# Helix and Strand Against a Thioesterase: Reading a Designed Interface

The target is an acyl-CoA thioesterase from *Halobaculum*, an enzyme of the family that cleaves thioester bonds in acyl-CoA; the sequence may be one domain of it.

Target: MTFETTVQPRYRDLDPMGHVNNAVYATYLEHARTAFFREAVGRDLADANVALASLSIEFRRSIDRLGEVTVELAVVDLGTTSATLSYDLRLDGETAATAESVQVALDDEGAPTPIPADVREAFERHPE

The binder is a 64-residue minibinder.

Starting binder: DERVRFRIRVRFYSGGGYRMEEYPEVEPEDERDLLELMEEALEEVQLVFEENDYDSARVEIFPV

Modelled complex:
């Protein structure tokens, strides 16, 4: 079951050409991750010790107006210490971009550590 | 206190093929510095994508 949330682009997100600046797409993905973690796990992602290991974004068309963007998120791979998430960003039901991110759970020394059991169980309920 | 190096790789897709560009490795001092470098790369790719007839463009940012 995938997760969906919405993001509302702001005027300040637009470049001089009237398009959403690609730089803010990472922020939209972060919003989706935060919302997903709270909904699926019941905890704030800000309180989790996690690092972004990689990010891939594929742009298909610019978001060229202010309107509600839907972000569909799914857990597409779970390792011992890492989770891979996929994202589909849509405007008016049409994909503007897709993305993939890898996150690694960290211990207090900043080393990879196994994903907590409650988080792993929650993530297993949201495959693509 | 070893800083992590990252690589940025871009692929521009057109007509079933692609053109790939790799950017020099970066060694950000902290997370804020990493975020700024990511934002600059994403803006540059957007300009190329918007000025050309590519079907899509993929930006990958990963540690090396």

No binding was measured here: every structure, contact and outcome below is computed.

## The site and the two binding elements

The target offered a helix (Y25 to R33), a neighbouring strand (L52 to F59) and the loops beside them. The binder met these with two elements. Its helix 1 laid M38, E39, L42, E43 and Q46 over the target's N21 to A23 loop, L55, I57 and F59. Its strand 3 ran antiparallel to the target strand, with backbone hydrogen bonds from A57, V59 and I61 to F59, I57 and L55. Beside that pairing, the binder's R58 formed a salt bridge with the target's E58.

Each round swapped one or more binder residues in the parent sequence, the best design so far.

## The helix face and the strand's end

Round 1 combined L42I, Q46K and P63R. L42 packed on the target's N22, A23, I57 and F59. Q46 hydrogen-bonded to N22 and to the backbone of V20 and N22, while P63 only grazed A53. The trio was a predicted gain for binding, and all three swaps entered the parent sequence. I42 kept its packing except on I57, K46 exchanged its hydrogen bonds for a salt bridge with D15, and R63 paired backbone to backbone with A53. Proline lacks the backbone hydrogen that strand pairing uses, so P63R may have helped, but the three swaps were not separated.

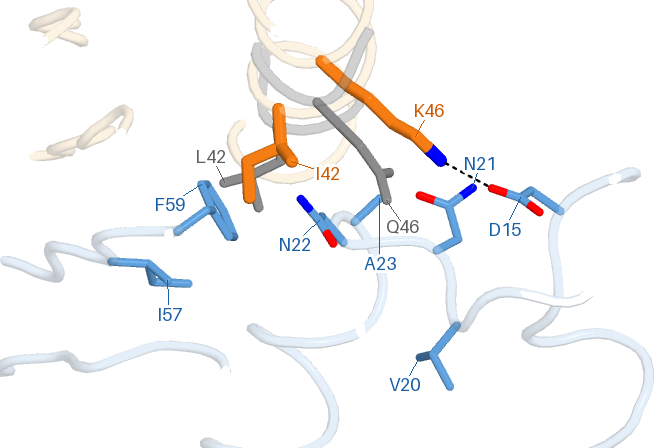
Close-up of L42I and Q46K near the target's D15, N22, A23 and F59, with the old side chains gray, the new ones orange and the target's residues blue. Here and below, any dashes link polar atoms that lie close in one sampled model; some don't hold up in repeat predictions, and the text doesn't count them.

## The paired strand

Round 2 was A57E alone. A57 sat mid-strand, its backbone bonded to that of the target's F59. With A57E, the predicted affinity of the binder for the target fell sharply. The backbone bond survived and E57 packed on F59, but E39 lost its hydrogen bond to T27 and L35 its packing on E30. A long, charged side chain may simply be a poor fit where a small one had been.

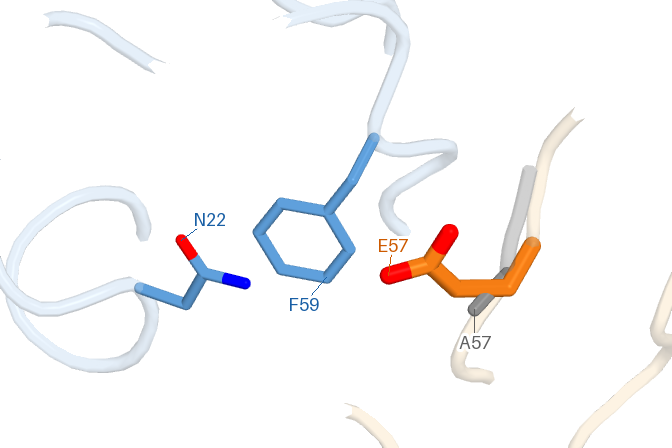
Close-up of A57E with the target's N22 and F59.

Round 3 joined E31D, F49Y and R58Y. E31 bridged to the target's R33 and packed on L52, F49 packed on R60, and R58 held its salt bridge with E58. When the three were introduced, the modelled complex was far weaker. None of the new side chains could be placed reliably, so there were no new contacts to read. Tyrosine cannot replace arginine's positive charge opposite E58, which may be part of the loss.

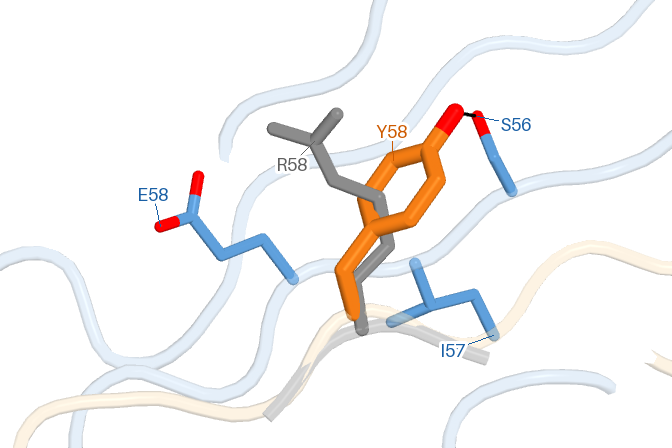
Close-up of R58Y with the target's S56, I57 and E58.

Round 4 took E31I, S56L and I61H together. E31 made the contacts just described, S56 hydrogen-bonded to the target's E58 and packed on R60, and I61 packed on L55 while pairing with its backbone. Once this variant was considered, binding was expected to decrease greatly relative to the running best. The model again gave no dependable positions for the new residues. Leucine cannot make the hydrogen bond that serine's hydroxyl allowed, one plausible cost among three swaps.

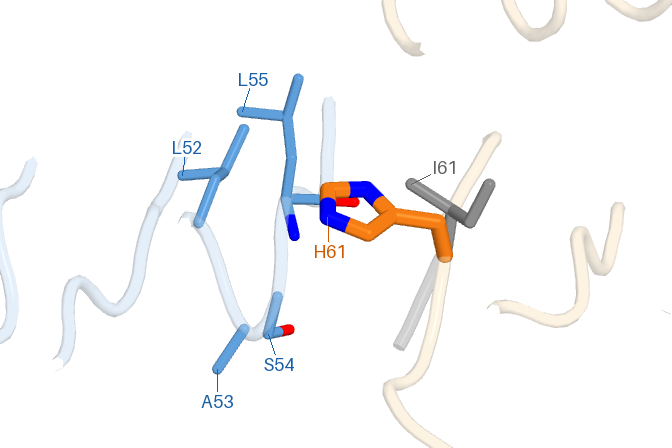
Close-up of I61H with the target's L52, A53, S54 and L55.

Round 5 brought F6L, E60L and I61W. F6, on the binder's first strand, packed on the target's A53; E60 packed on S56; I61 served L55 as before. The combination was a large predicted loss for binding. With no trustworthy placement for any of the three, the cause stays open, though tryptophan's bulk at 61 may have been hard to accommodate.

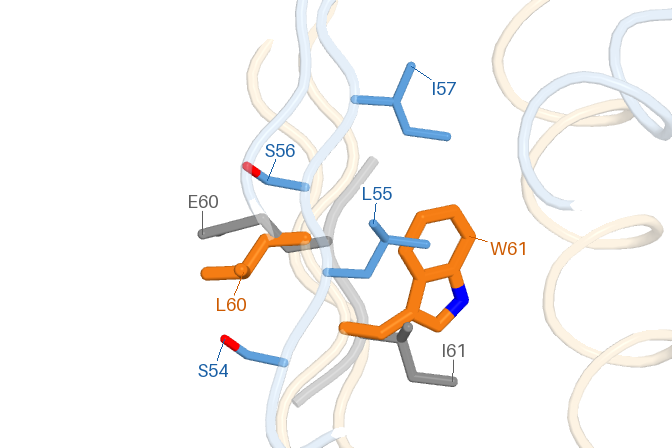
Close-up of I61W and E60L with the target's S54, L55, S56 and I57.

Round 6 tested R58H by itself, at the arginine bridged to the target's E58. With R58H, the predicted affinity fell by a wide margin. H58 still packed on E58 and also reached S56, but the salt bridge was gone. Histidine is mostly uncharged at neutral pH, so weaker charge pairing is a likely reason.

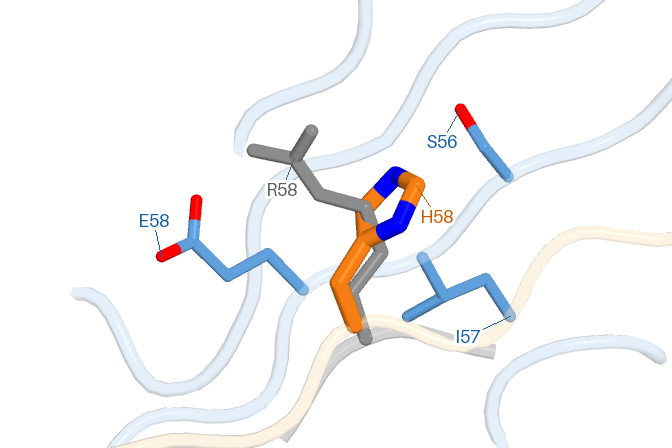
Close-up of R58H with the target's S56, I57 and E58.

## Where the helix and strand meet

Round 7 set M38W beside E60M and I61Q. M38 packed on the target's L55 and I57, E60 on S56, and I61 on L55. When these were introduced, the complex was predicted to be weaker. W38 and M60 kept their predecessors' contacts, and Q61 kept its backbone pairing but not its packing on L55. Polar glutamine is a poorer match for leucine than isoleucine is, though E31 also lost its contacts with R33 and L52.

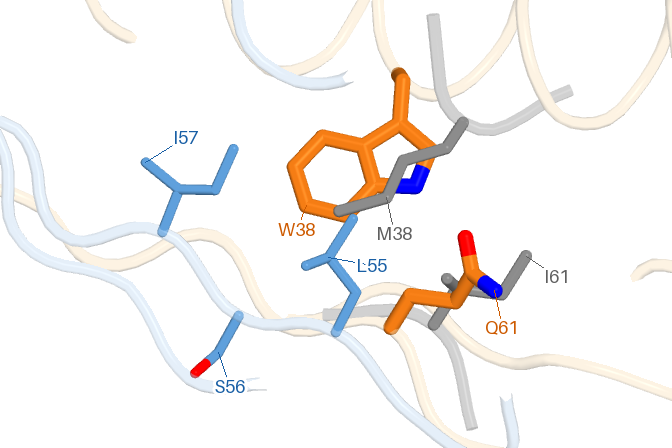
Close-up of M38W and I61Q with the target's L55, S56 and I57.

Round 8 returned to the salt bridge with R58F alone. Once the R58F variant was considered, binding was expected to decrease strongly relative to the running best. F58 had no reliable modelled position. Phenylalanine carries no charge to answer the target's E58, which fits the loss.

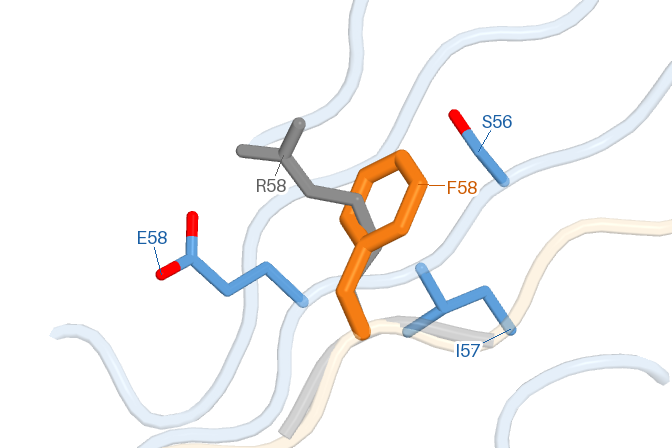
Close-up of R58F with the target's S56, I57 and E58.

Round 9 grouped E39G, I42M and A57T. E39 packed on the target's A23 and hydrogen-bonded to T27, I42 packed on N22, A23 and F59, and A57 paired with F59. Together they were a predicted loss for binding. M42 held its packing and T57 its pairing, but G39 was left with only a faint contact to A23. Glycine has no side chain with which to reach T27, a probable contributor.

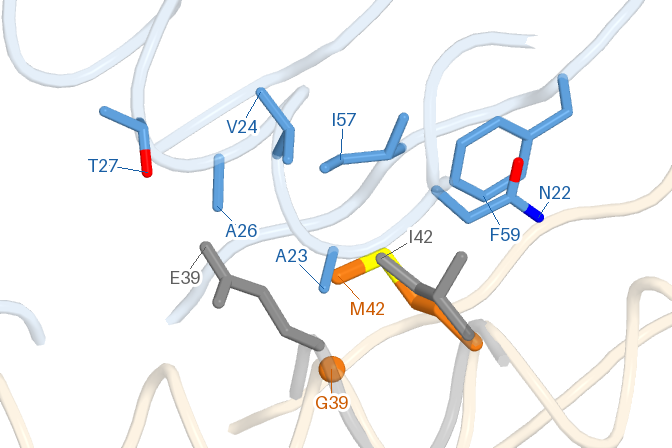
Close-up of I42M and E39G with the target's N22, A23, T27 and F59.

## The helix against the target's helix

Round 10 was L35M, at a leucine packed on the target's E30. With L35M, the predicted affinity stayed about where it was, and the parent sequence kept its leucine. M35 packed on A26 and L55 instead, and K46 gained a salt bridge with D64, while S56 lost its packing on E58. Both side chains are hydrophobic and similar in size, which may be why the exchange came out even.

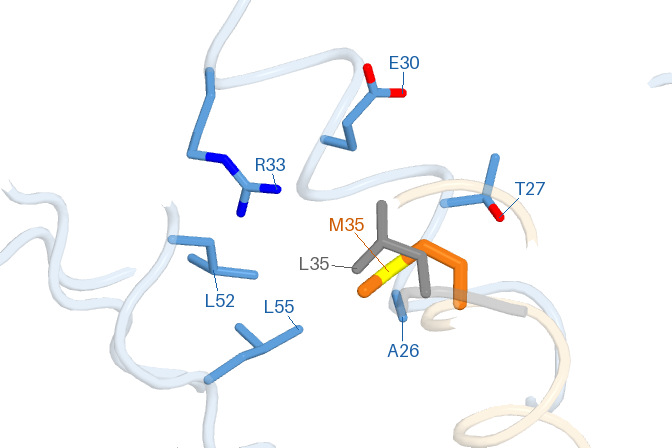
Close-up of L35M with the target's A26, E30, L52 and L55.

Round 11 placed a charge one residue earlier: L34E, where leucine had packed on the target's L52. When L34E was introduced, the complex was predicted to be weaker. E34 found no lasting contact, and E31 lost its bridge to R33, although L35, M38 and I42 each picked up new packing. A charged side chain is a poor partner for leucine, the likeliest reason.

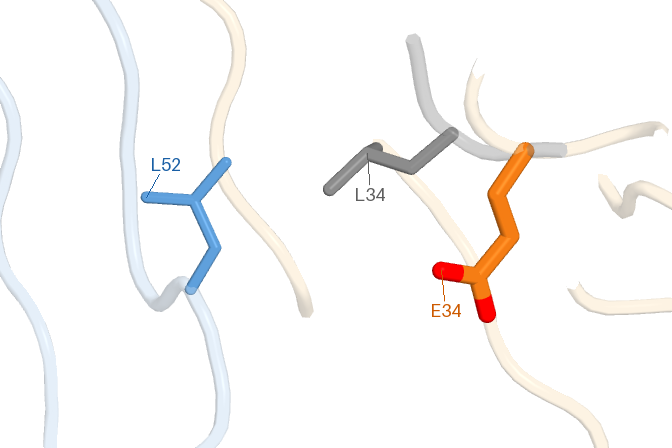
Close-up of L34E with the target's L52.

Round 12 was E39D, at the glutamate that packed on A23 and hydrogen-bonded to T27. Once the E39D variant was considered, binding was expected to increase relative to the running best, and D39 joined the parent sequence. Its side chain hydrogen-bonded to the backbone of Y25, A26 and T27 as well as to T27's side chain, and packed on A23, V24 and A26. The shorter acid, with its charge unchanged, may simply fit better here.

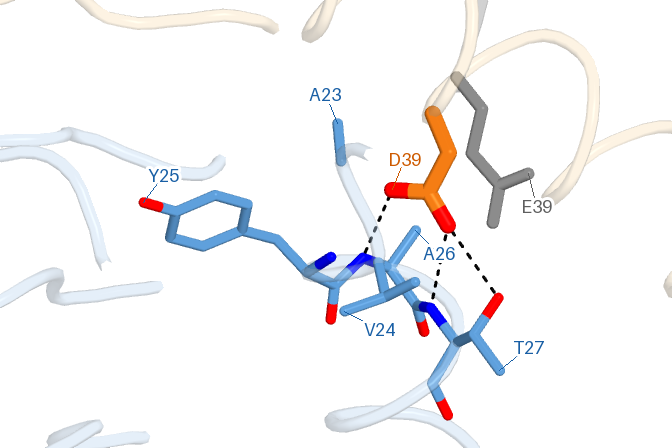
Close-up of E39D with the target's A23, V24, Y25, A26 and T27.

## The charged contacts again

Round 13 combined Y13N, E31W and E60G. Y13 barely met the target's E58, E31 bridged to R33 and packed on L52, and E60 packed on S56. The set was a large predicted loss for binding. W31 still packed on L52 but could not bridge to R33, having no negative charge. The unchanged R58 also lost its bridge to E58, so the damage had more than one possible source.

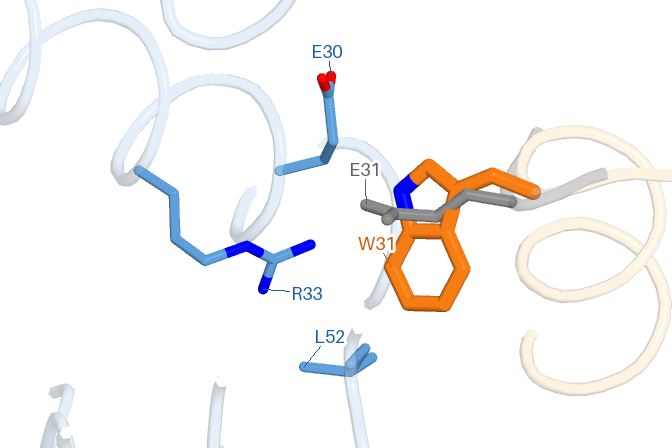
Close-up of E31W with the target's E30, R33 and L52.

Round 14 repeated R58F, now in the parent carrying D39. With R58F, the predicted affinity fell, plainly though less drastically than before. This time F58 was placed, packing on the target's E58. Packing without the salt bridge apparently did not make up for the missing charge.

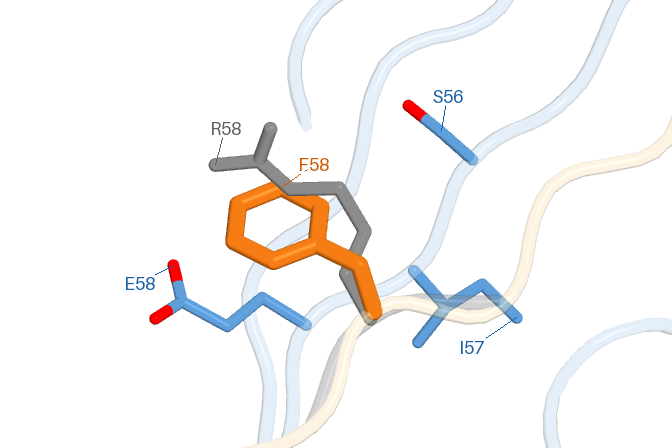
Close-up of R58F, in the parent with D39, beside the target's S56, I57 and E58.

## The helix core and the strand together

Round 15 made L35K, S56Y and A57L at once. L35 now packed on the target's A26 and E30, S56 hydrogen-bonded to E58, and A57 paired with F59. When they were introduced, the modelled complex was far weaker. None of the three had a dependable position. Leucine at 57 is much bulkier than alanine, one possible cause.

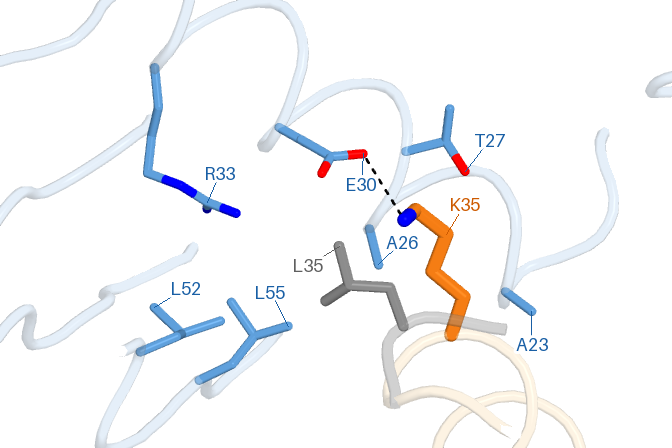
Close-up of L35K with the target's A26, E30, L52 and L55.

Round 16 put I42F with A57G and E60R. I42 packed on the target's A23, Y25 and F59, A57 paired with F59, and E60 packed on S56. Once this variant was considered, binding was expected to decrease greatly relative to the running best. The new side chains could not be located with confidence. Glycine makes a strand more flexible, which may have weakened the pairing.

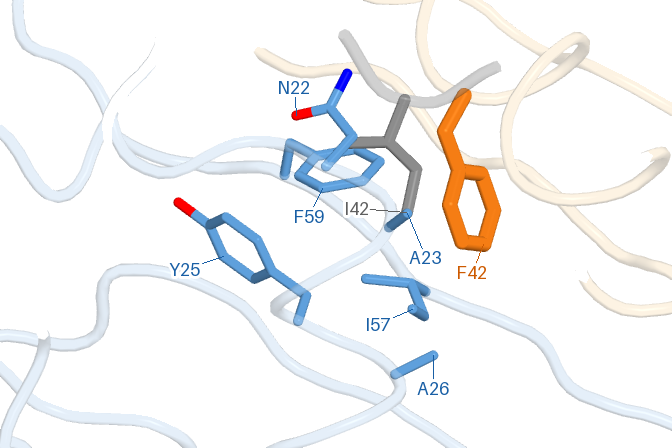
Close-up of I42F with the target's N22, A23, Y25 and F59.

Round 17 tried I42F again, with K46A and I61L. K46 by now made only faint contacts around A23, Y25, S62 and I63; I42 and I61 were as before. The three were a large predicted loss for binding. F42 gave up Y25 for N22, and L61 kept both its pairing and its packing on L55. Elsewhere on the helix, E31, L35 and M38 lost packing on L52, E30 and L55. Phenylalanine's larger ring may have disturbed that fit.

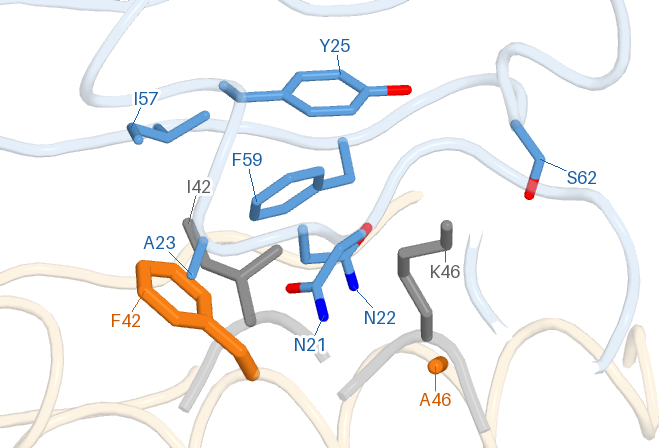
Close-up of I42F and K46A with the target's N22, A23, Y25 and F59.

Round 18 joined L35F, V59I and F62L. L35 packed on A26 and E30, V59 paired with I57 and packed on F59, and F62 only brushed A53 and S54. With these swaps, the predicted affinity fell steeply. The new residues kept the old contacts, and F35 even added L52. Yet R58 lost its bridge to E58 and I61 its packing on L55; the contacts do not show which swap was responsible.

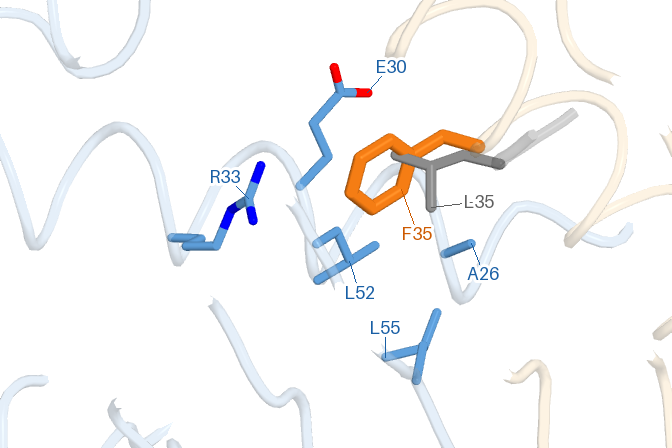
Close-up of L35F with the target's A26, E30, L52 and L55.

## The whole interface

The best design carried L42I, Q46K, P63R and E39D, and was predicted to bind far better than the start.

Final binder: DERVRFRIRVRFYSGGGYRMEEYPEVEPEDERDLLELMDEAIEEVKLVFEENDYDSARVEIFRV

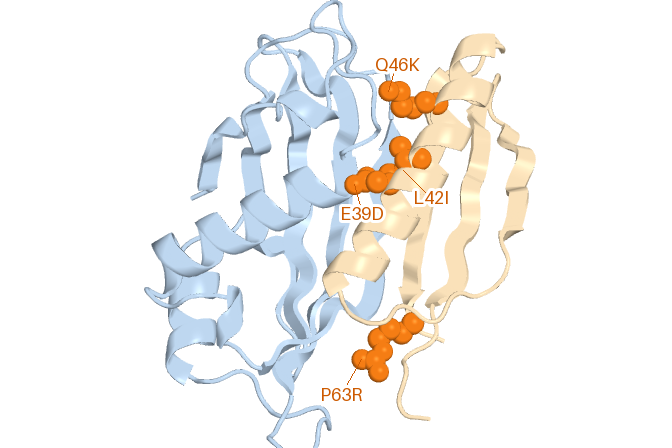
The whole final complex, with the target pale blue, the binder pale orange and the side chains that differ from the start shown as orange spheres.

## What this target wants from a binder

The predictions favor a strand that pairs with the target's L52 to F59 edge and a helix that covers the neighbouring loop and helix.

On the strand, position 58 wants a positive charge opposite the target's E58: histidine and phenylalanine each lost when tested alone. Position 57 wants to stay small, since glutamate lost alone; threonine, leucine and glycine lost only in company. Isoleucine at 61 suits L55, though its replacements were never isolated. At 63, a residue able to pair with A53 looks preferable to proline, with the same caution.

On the helix, position 39 wants a short acid: aspartate gained alone, reaching the backbone at Y25 to T27. Position 34 wants a hydrophobic side chain against L52, and 35 accepts leucine or methionine. Isoleucine at 42 served well, while phenylalanine appeared only in losing groups. An acid at 31 can bridge to R33, but its value was never tested separately. Lysine at 46 came in with a winning group, yet its early bridge to D15 is absent from the final interface, so its contribution remains unclear.

The predictions advise against removing the charge at 58, enlarging 57, or placing a charge at 34. They also show that keeping local contacts is not enough: several swaps did so while contacts elsewhere gave way.